# Minibinder design against an Aeromonas Mor transcription activator domain-containing protein

Target sequence: MKIDYAELLSNEAMFDVFLKSCKVKRDETLGLLFESIKDGLDRQSCFSEKLRASIFIAICETLGGSQIYMPRGEYLRDSLIRFSIFKEFDGKNTKLLAIKYGMSVRNIQTILDDQRTQNRLARDCIERLGVNRA

Starting binder: SQERPDEQLVLLLRDALRRWRAGSEAVQRRHRRRAAAGAPSSPEEIRAAAVEAFVDFVQYLLQVLPFFRALQ

In silico complex, binder last:
Amino acid sequence: MKIDYAELLSNEAMFDVFLKSCKVKRDETLGLLFESIKDGLDRQSCFSEKLRASIFIAICETLGGSQIYMPRGEYLRDSLIRFSIFKEFDGKNTKLLAIKYGMSVRNIQTILDDQRTQNRLARDCIERLGVNRA
Amino acid sequence: SQERPDEQLVLLLRDALRRWRAGSEAVQRRHRRRAAAGAPSSPEEIRAAAVEAFVDFVQYLLQVLPFFRALQ
Repeated sequence: MKIDYAELLSNEAMFDVFLKSCKVKRDETLGLLFESIKDGLDRQSCFSEKLRASIFIAICETLGGSQIYMPRGEYLRDSLIRFSIFKEFDGKNTKLLAIKYGMSVRNIQTILDDQRTQNRLARDCIERLGVNRA
Repeated sequence: SQERPDEQLVLLLRDALRRWRAGSEAVQRRHRRRAAAGAPSSPEEIRAAAVEAFVDFVQYLLQVLPFFRALQ
């Protein structure tokens, strides 16, 4: 059975029922996810119930029923540090980055190579999806 | 006839989520193959590989978000 999520998001009565169902905490994990999305959107000053619902539906529809491991927050922090290194890299400051982040130069170079790969994959995806500015 | 920015964000998110699901499934398939070959992965190795799938997902998502914001 496939739910028409476009109809759900555009029909006020259906959407209100959906929101109430998500807030009732039928599953504590899903309830935490639903509220965590709001917290993230609020911090970016872009919260809307429709955007929250769209993100929640995307996560549930894509990952639902799959065996997914959600690590503790330490691994998220590690990911953010690696991204920061990539953004701070100016072509010549590998040794300074190694000192700043308490890592070896080799580790910094590995991080930069990995981030370049992810950047290329992201660019390819963006082109494939036709996300353009005229 | 430009697509709305939040619709584009959700499309990018779905792609990133599919990559995470695929990576997670690959970890399980590798474990099953190793077990069938008599060299099973330890629970710690399976967890570490699953963590790497999550890290890859976060790294990919972080690369997508700045590009999306530059388009707005």

All structures and outcomes here come from prediction, and none is measured in the lab.

## Q2W and L71D

This mutant is predicted to be neutral. W2, in the binder's N-terminal loop, finds no stable partner, while D71, at the end of helix 2, loses leucine's contacts with target V131 and R133. Those contacts appear dispensable, and the starting binder remains the working design.

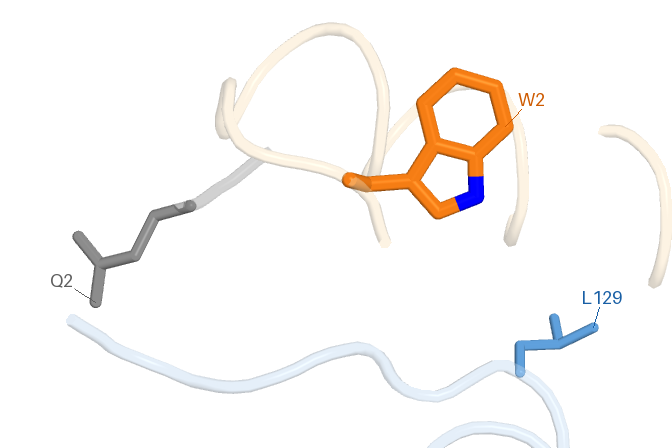
Q2W near target L129, with the old binder overlaid on the new pose, the old side chain gray, the new one orange and target residues blue. These views use one predicted model apiece and draw its polar contacts as dashes; the text counts only contacts that most of the models share.

## R47I and L71V

The prediction is again level, so neither change is kept. I47 in helix 2 still rests against target Y69 but cannot make arginine's hydrogen bond to it. The shorter V71 only grazes target N132 and R133, further suggesting that this end contributes little.

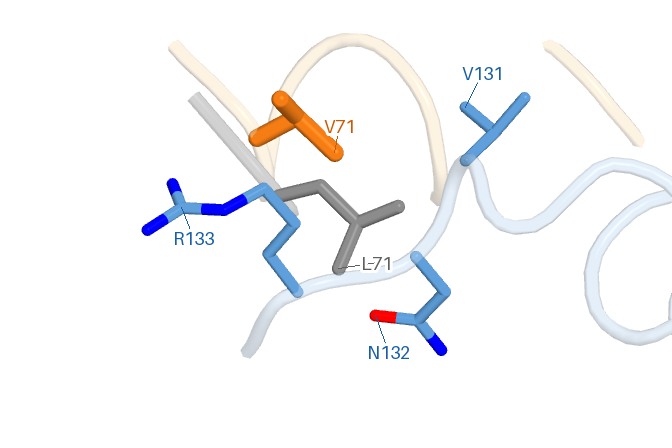
L71V beside target V131, N132 and R133.

## Q8T and R21Y

These helix 1 changes are predicted to impair binding and are dropped. T8 keeps glutamine's contact with target V131. Y21 still meets target S66 but loses arginine's hydrogen bond to the backbone of target T62. A rigid ring may suit this spot less than a flexible chain, though the two changes are not tested apart.

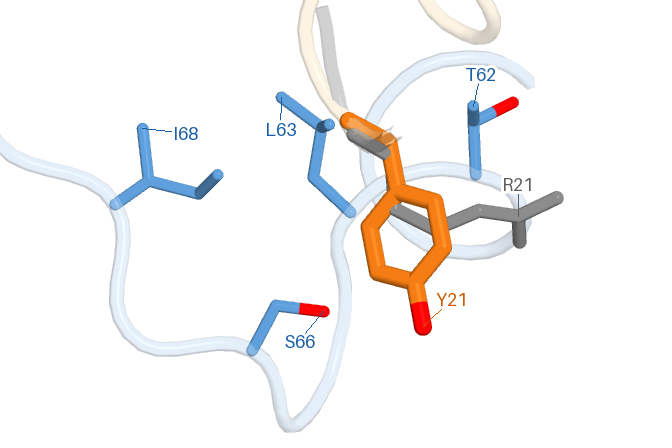
R21Y with target T62, L63, S66 and I68.

## Q59S and Q63H

This mutant comes out ahead in the prediction and becomes the working design. In helix 2, S59 keeps the hydrogen bond to target Q115 but gives up glutamine's contacts with target S79 and Q118. H63 preserves the hydrogen bonds to target Q115 and N119 and the packing against F83, F86, Q118 and N119, and now also lies against Q115.

A polar ring plausibly suits this mix of aromatic and amide neighbors. Binder F54 also gains contact with target Y75 and L76, so the helix may sit better as a whole.

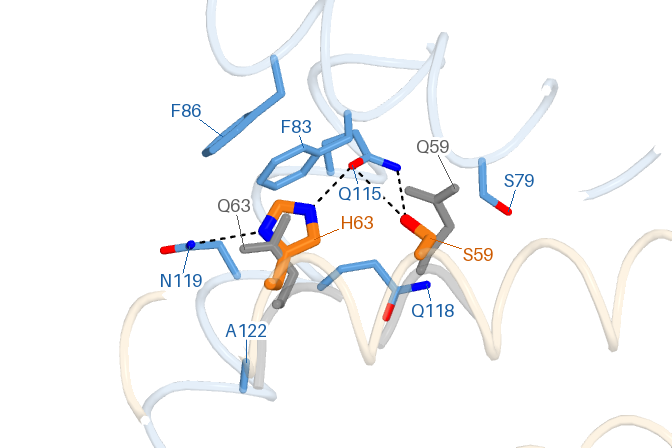
Q59S and Q63H among target S79, F83, F86, Q115, Q118, N119 and A122.

## S24L and L62F

The result is expected to be a much weaker binder and is set aside. L24 in helix 1 settles against target I68, which serine only brushed. F62 in helix 2 meets the same target residues as leucine: S79, L80 and F83.

Elsewhere, binder R21 loses target S66 and binder F54 loses target M70. Extra bulk at either changed position may disturb the fit, but the contacts do not show which is responsible.

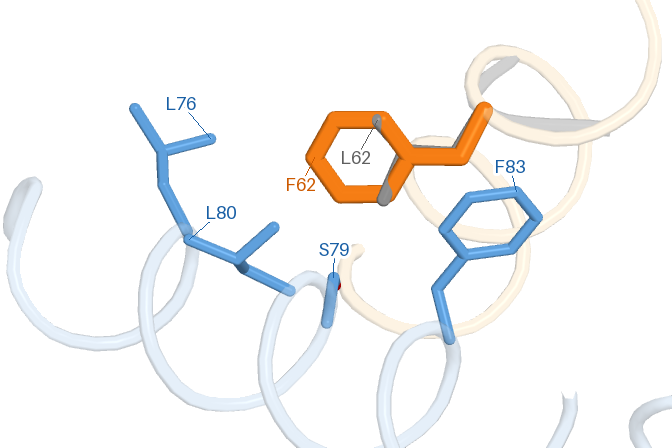
L62F against target L76, S79, L80 and F83.

## P66D and F67L

Together these changes are predicted to be beneficial, and both join the working design. Where proline only grazed target F83, D66 leans on it and forms a salt bridge with target K87. L67 keeps phenylalanine's contacts with target A122, R123 and I126, but not N119.

The gain could come from the charge pair, from removing a proline from helix 2, or from the smaller hydrophobic side chain.

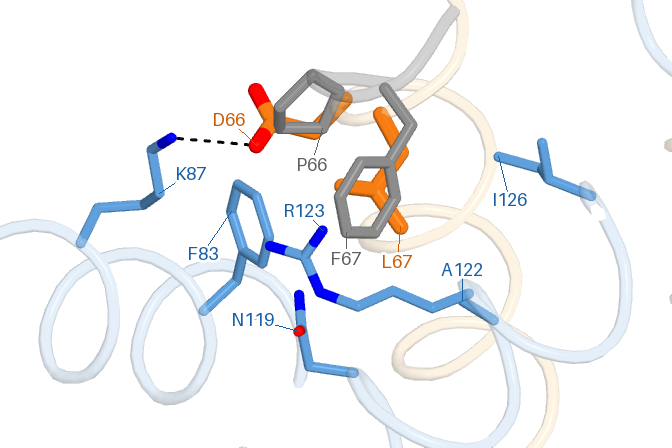
P66D and F67L with target F83, K87, N119, A122, R123 and I126.

## A50L and E52R

This helix 2 pair makes no appreciable predicted difference and is not retained. L50 touches target Y69, as alanine does. R52 forms a salt bridge with target D114 where glutamate had no lasting contact, but binder V55 loses a backbone hydrogen bond to target S79. A new salt bridge does not guarantee a net gain.

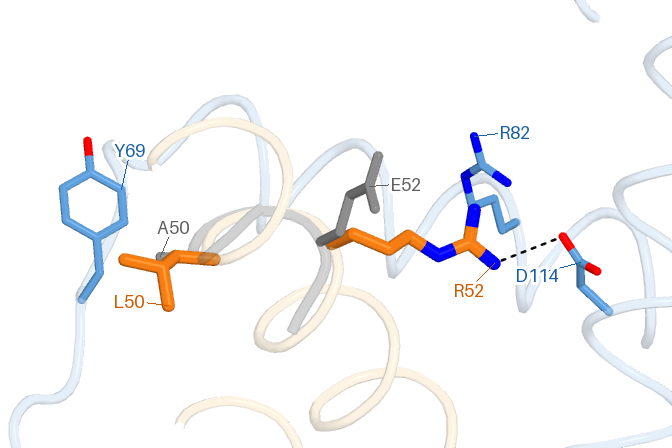
A50L and E52R near target Y69, R82 and D114.

## D56E and S59Q

The mutant comes out even in the prediction, leaving the working design unchanged. The longer E56 reaches target Q118 with a hydrogen bond, and the restored Q59 bonds to target S79 as well as Q115. Meanwhile binder F54 loses target L76, and V55 loses its bond to target S79. Serine at position 59 does not appear essential.

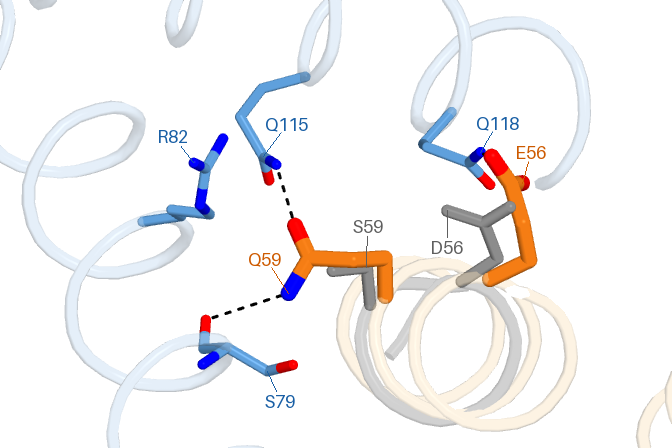
D56E and S59Q with target S79, R82, Q115 and Q118.

## D56Q and L62Q

These changes are predicted to be neutral and are left out. Q56 hydrogen-bonds to target Q118, which aspartate hardly reaches. Despite its polarity, Q62 takes over leucine's packing against target L80 and F83. If F62 caused the earlier large drop, size or shape is a likelier reason than hydrophobicity.

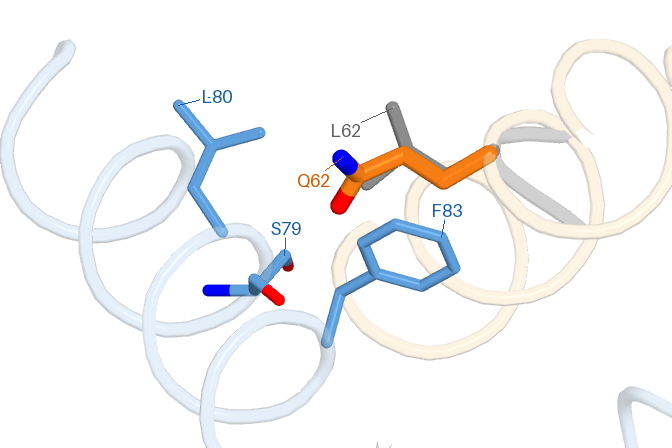
L62Q beside target S79, L80 and F83.

## R18E and S24N

Predicted binding holds steady, and the working design stays. In helix 1, E18 largely loses arginine's contact with target T62, while N24 fits more closely against target I68 than serine does. Binder R21 loses its backbone bond to target T62, so that bond alone probably does not explain the result with Y21.

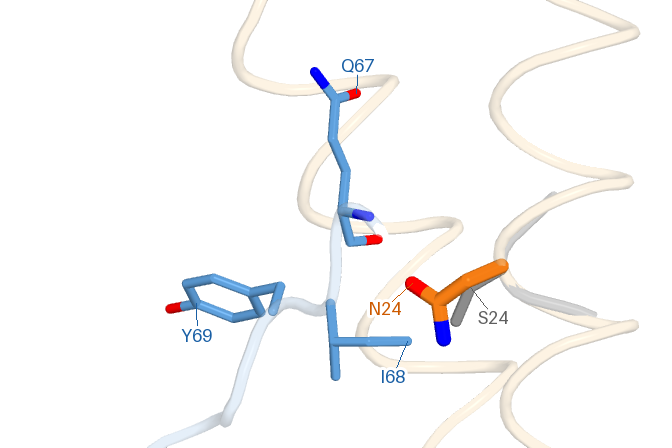
S24N with target Q67, I68 and Y69.

## R18E and Q28Y

This combination is also expected to be neutral and is not adopted. E18 again makes only glancing contact with target T62. Further along helix 1, Y28 lies against target Q67, which glutamine only skims. The gain and loss may cancel, or both may be minor.

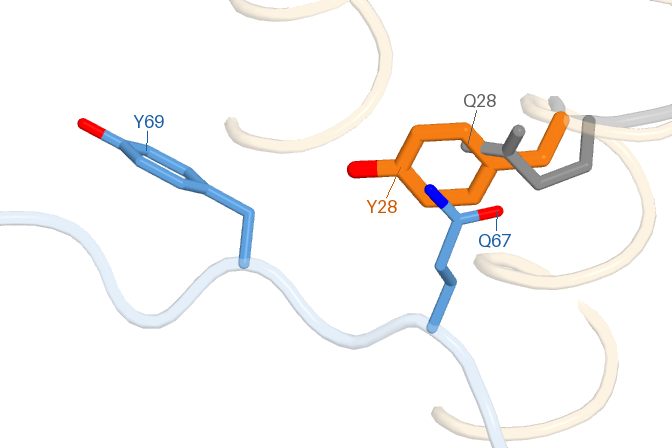
Q28Y near target Q67 and Y69.

## Q28Y and A36G

The mutant is neither ahead nor behind in the prediction, so it is passed over. Y28 again covers target Q67, and binder S24 gains a hydrogen bond to that residue's backbone. Neither alanine nor glycine at position 36 has a stable target contact, which suggests that the tyrosine itself adds little.

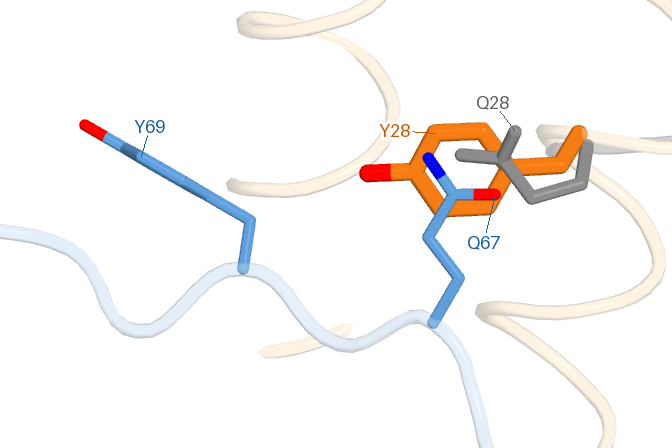
Q28Y alongside target Q67 and Y69.

## S24N and Q28Y

Combining these changes leaves predicted binding about the same, and the working design stands. N24 rests on target I68 and hydrogen-bonds to the backbone of target Y69, while Y28 meets target Q67. Both make closer contact than the residues they replace, yet this target loop seems to offer little reward.

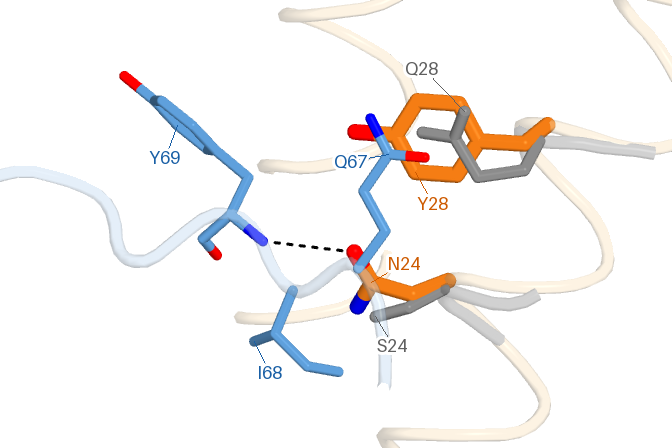
S24N and Q28Y along target Q67, I68 and Y69.

## Q28Y and H63Q

This mutant is predicted to be neutral and is not carried forward. Y28 makes its usual contact with target Q67. The restored Q63 keeps the hydrogen bonds to target Q115 and N119 and all of histidine's packing except that against Q115. Either side chain appears adequate here, so the earlier gain cannot be credited to histidine alone.

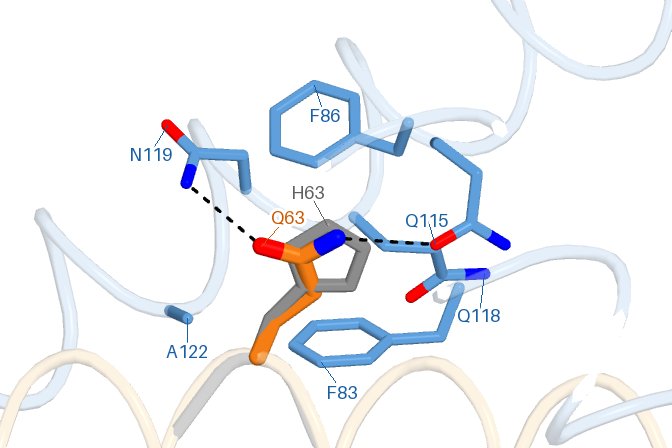
H63Q among target F83, F86, Q115, Q118, N119 and A122.

## L17F and R47F

The two phenylalanines are expected to have little effect and are not kept. F17 in helix 1 occupies the same patch as leucine, formed by target A58, I59, T62 and L63. F47 retains arginine's contact with target Y69 and adds Y75. Both sites seem to have room for a ring without needing one.

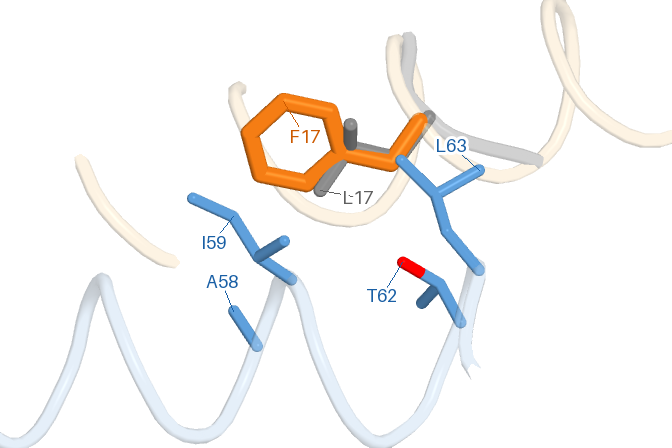
L17F against target A58, I59, T62 and L63.

## R19D and V58N

This mutant comes out behind in the prediction and is discarded. D19 in helix 1 loses arginine's faint contacts with target Q118 and L121. N58 in helix 2 keeps target S79 but loses valine's packing against L76, and binder F54 loses target M70. A polar amide in this hydrophobic contact is a plausible cause, although the charge reversal at 19 may contribute.

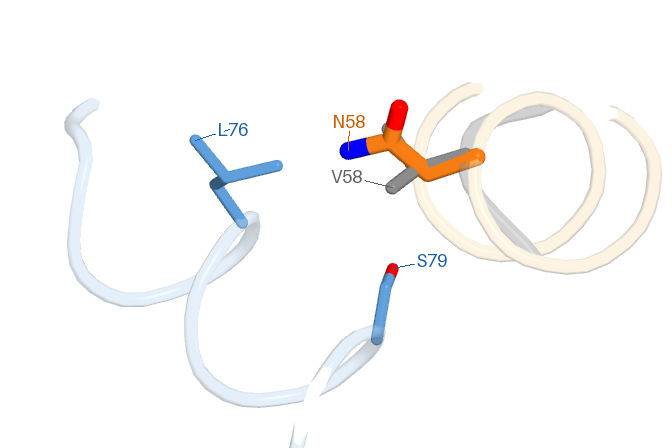
V58N beside target L76 and S79.

## Final design

The best design carries Q59S, Q63H, P66D and F67L. It is predicted to be a much stronger binder than the start, with a confidently modelled interface.

Final binder: SQERPDEQLVLLLRDALRRWRAGSEAVQRRHRRRAAAGAPSSPEEIRAAAVEAFVDFVSYLLHVLDLFRALQ

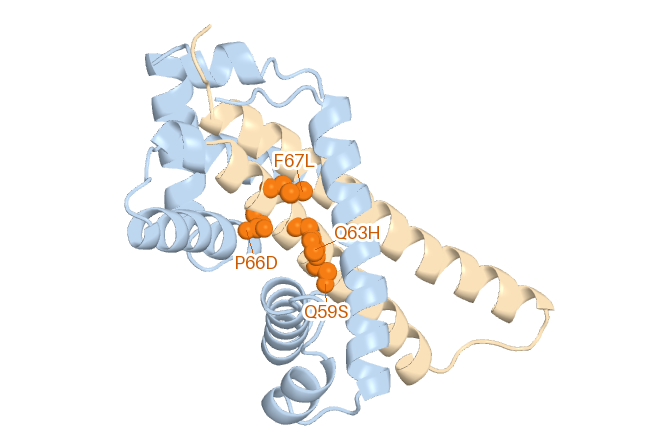
The final complex, with the target pale blue, the binder pale orange and side chains that differ from the start as orange spheres.

## What the predictions favor

The modelled interface rests on hydrophobic packing from both binder helices. In helix 1, L13 meets target I55, leucine or phenylalanine at 17 covers the patch around target I59, and W20 contacts target L63, I68 and M70. In helix 2, F54 and V58 share target L76, a medium-sized residue at 62 meets target L80 and F83, and L67 lies against target A122 and I126. L13, W20 and F54 are never varied, so their importance is inferred from contacts.

Among polar residues, the predictions favor hydrogen-bonding side chains at binder 59 (serine or glutamine) and 63 (histidine or glutamine), facing target Q115 and N119. They also favor aspartate at 66, opposite target K87, together with leucine at 67. Binder R14 pairs with target E61 in both the starting and final designs.

Extra contacts from binder positions 28, 47, 52 and 56 bring no clear predicted gain. The pairs to avoid are S24L with L62F above all, then Q8T with R21Y and R19D with V58N. Within them, added bulk at 62 or 24, a ring at 21 and polarity at 58 are the likeliest problems, though none is isolated.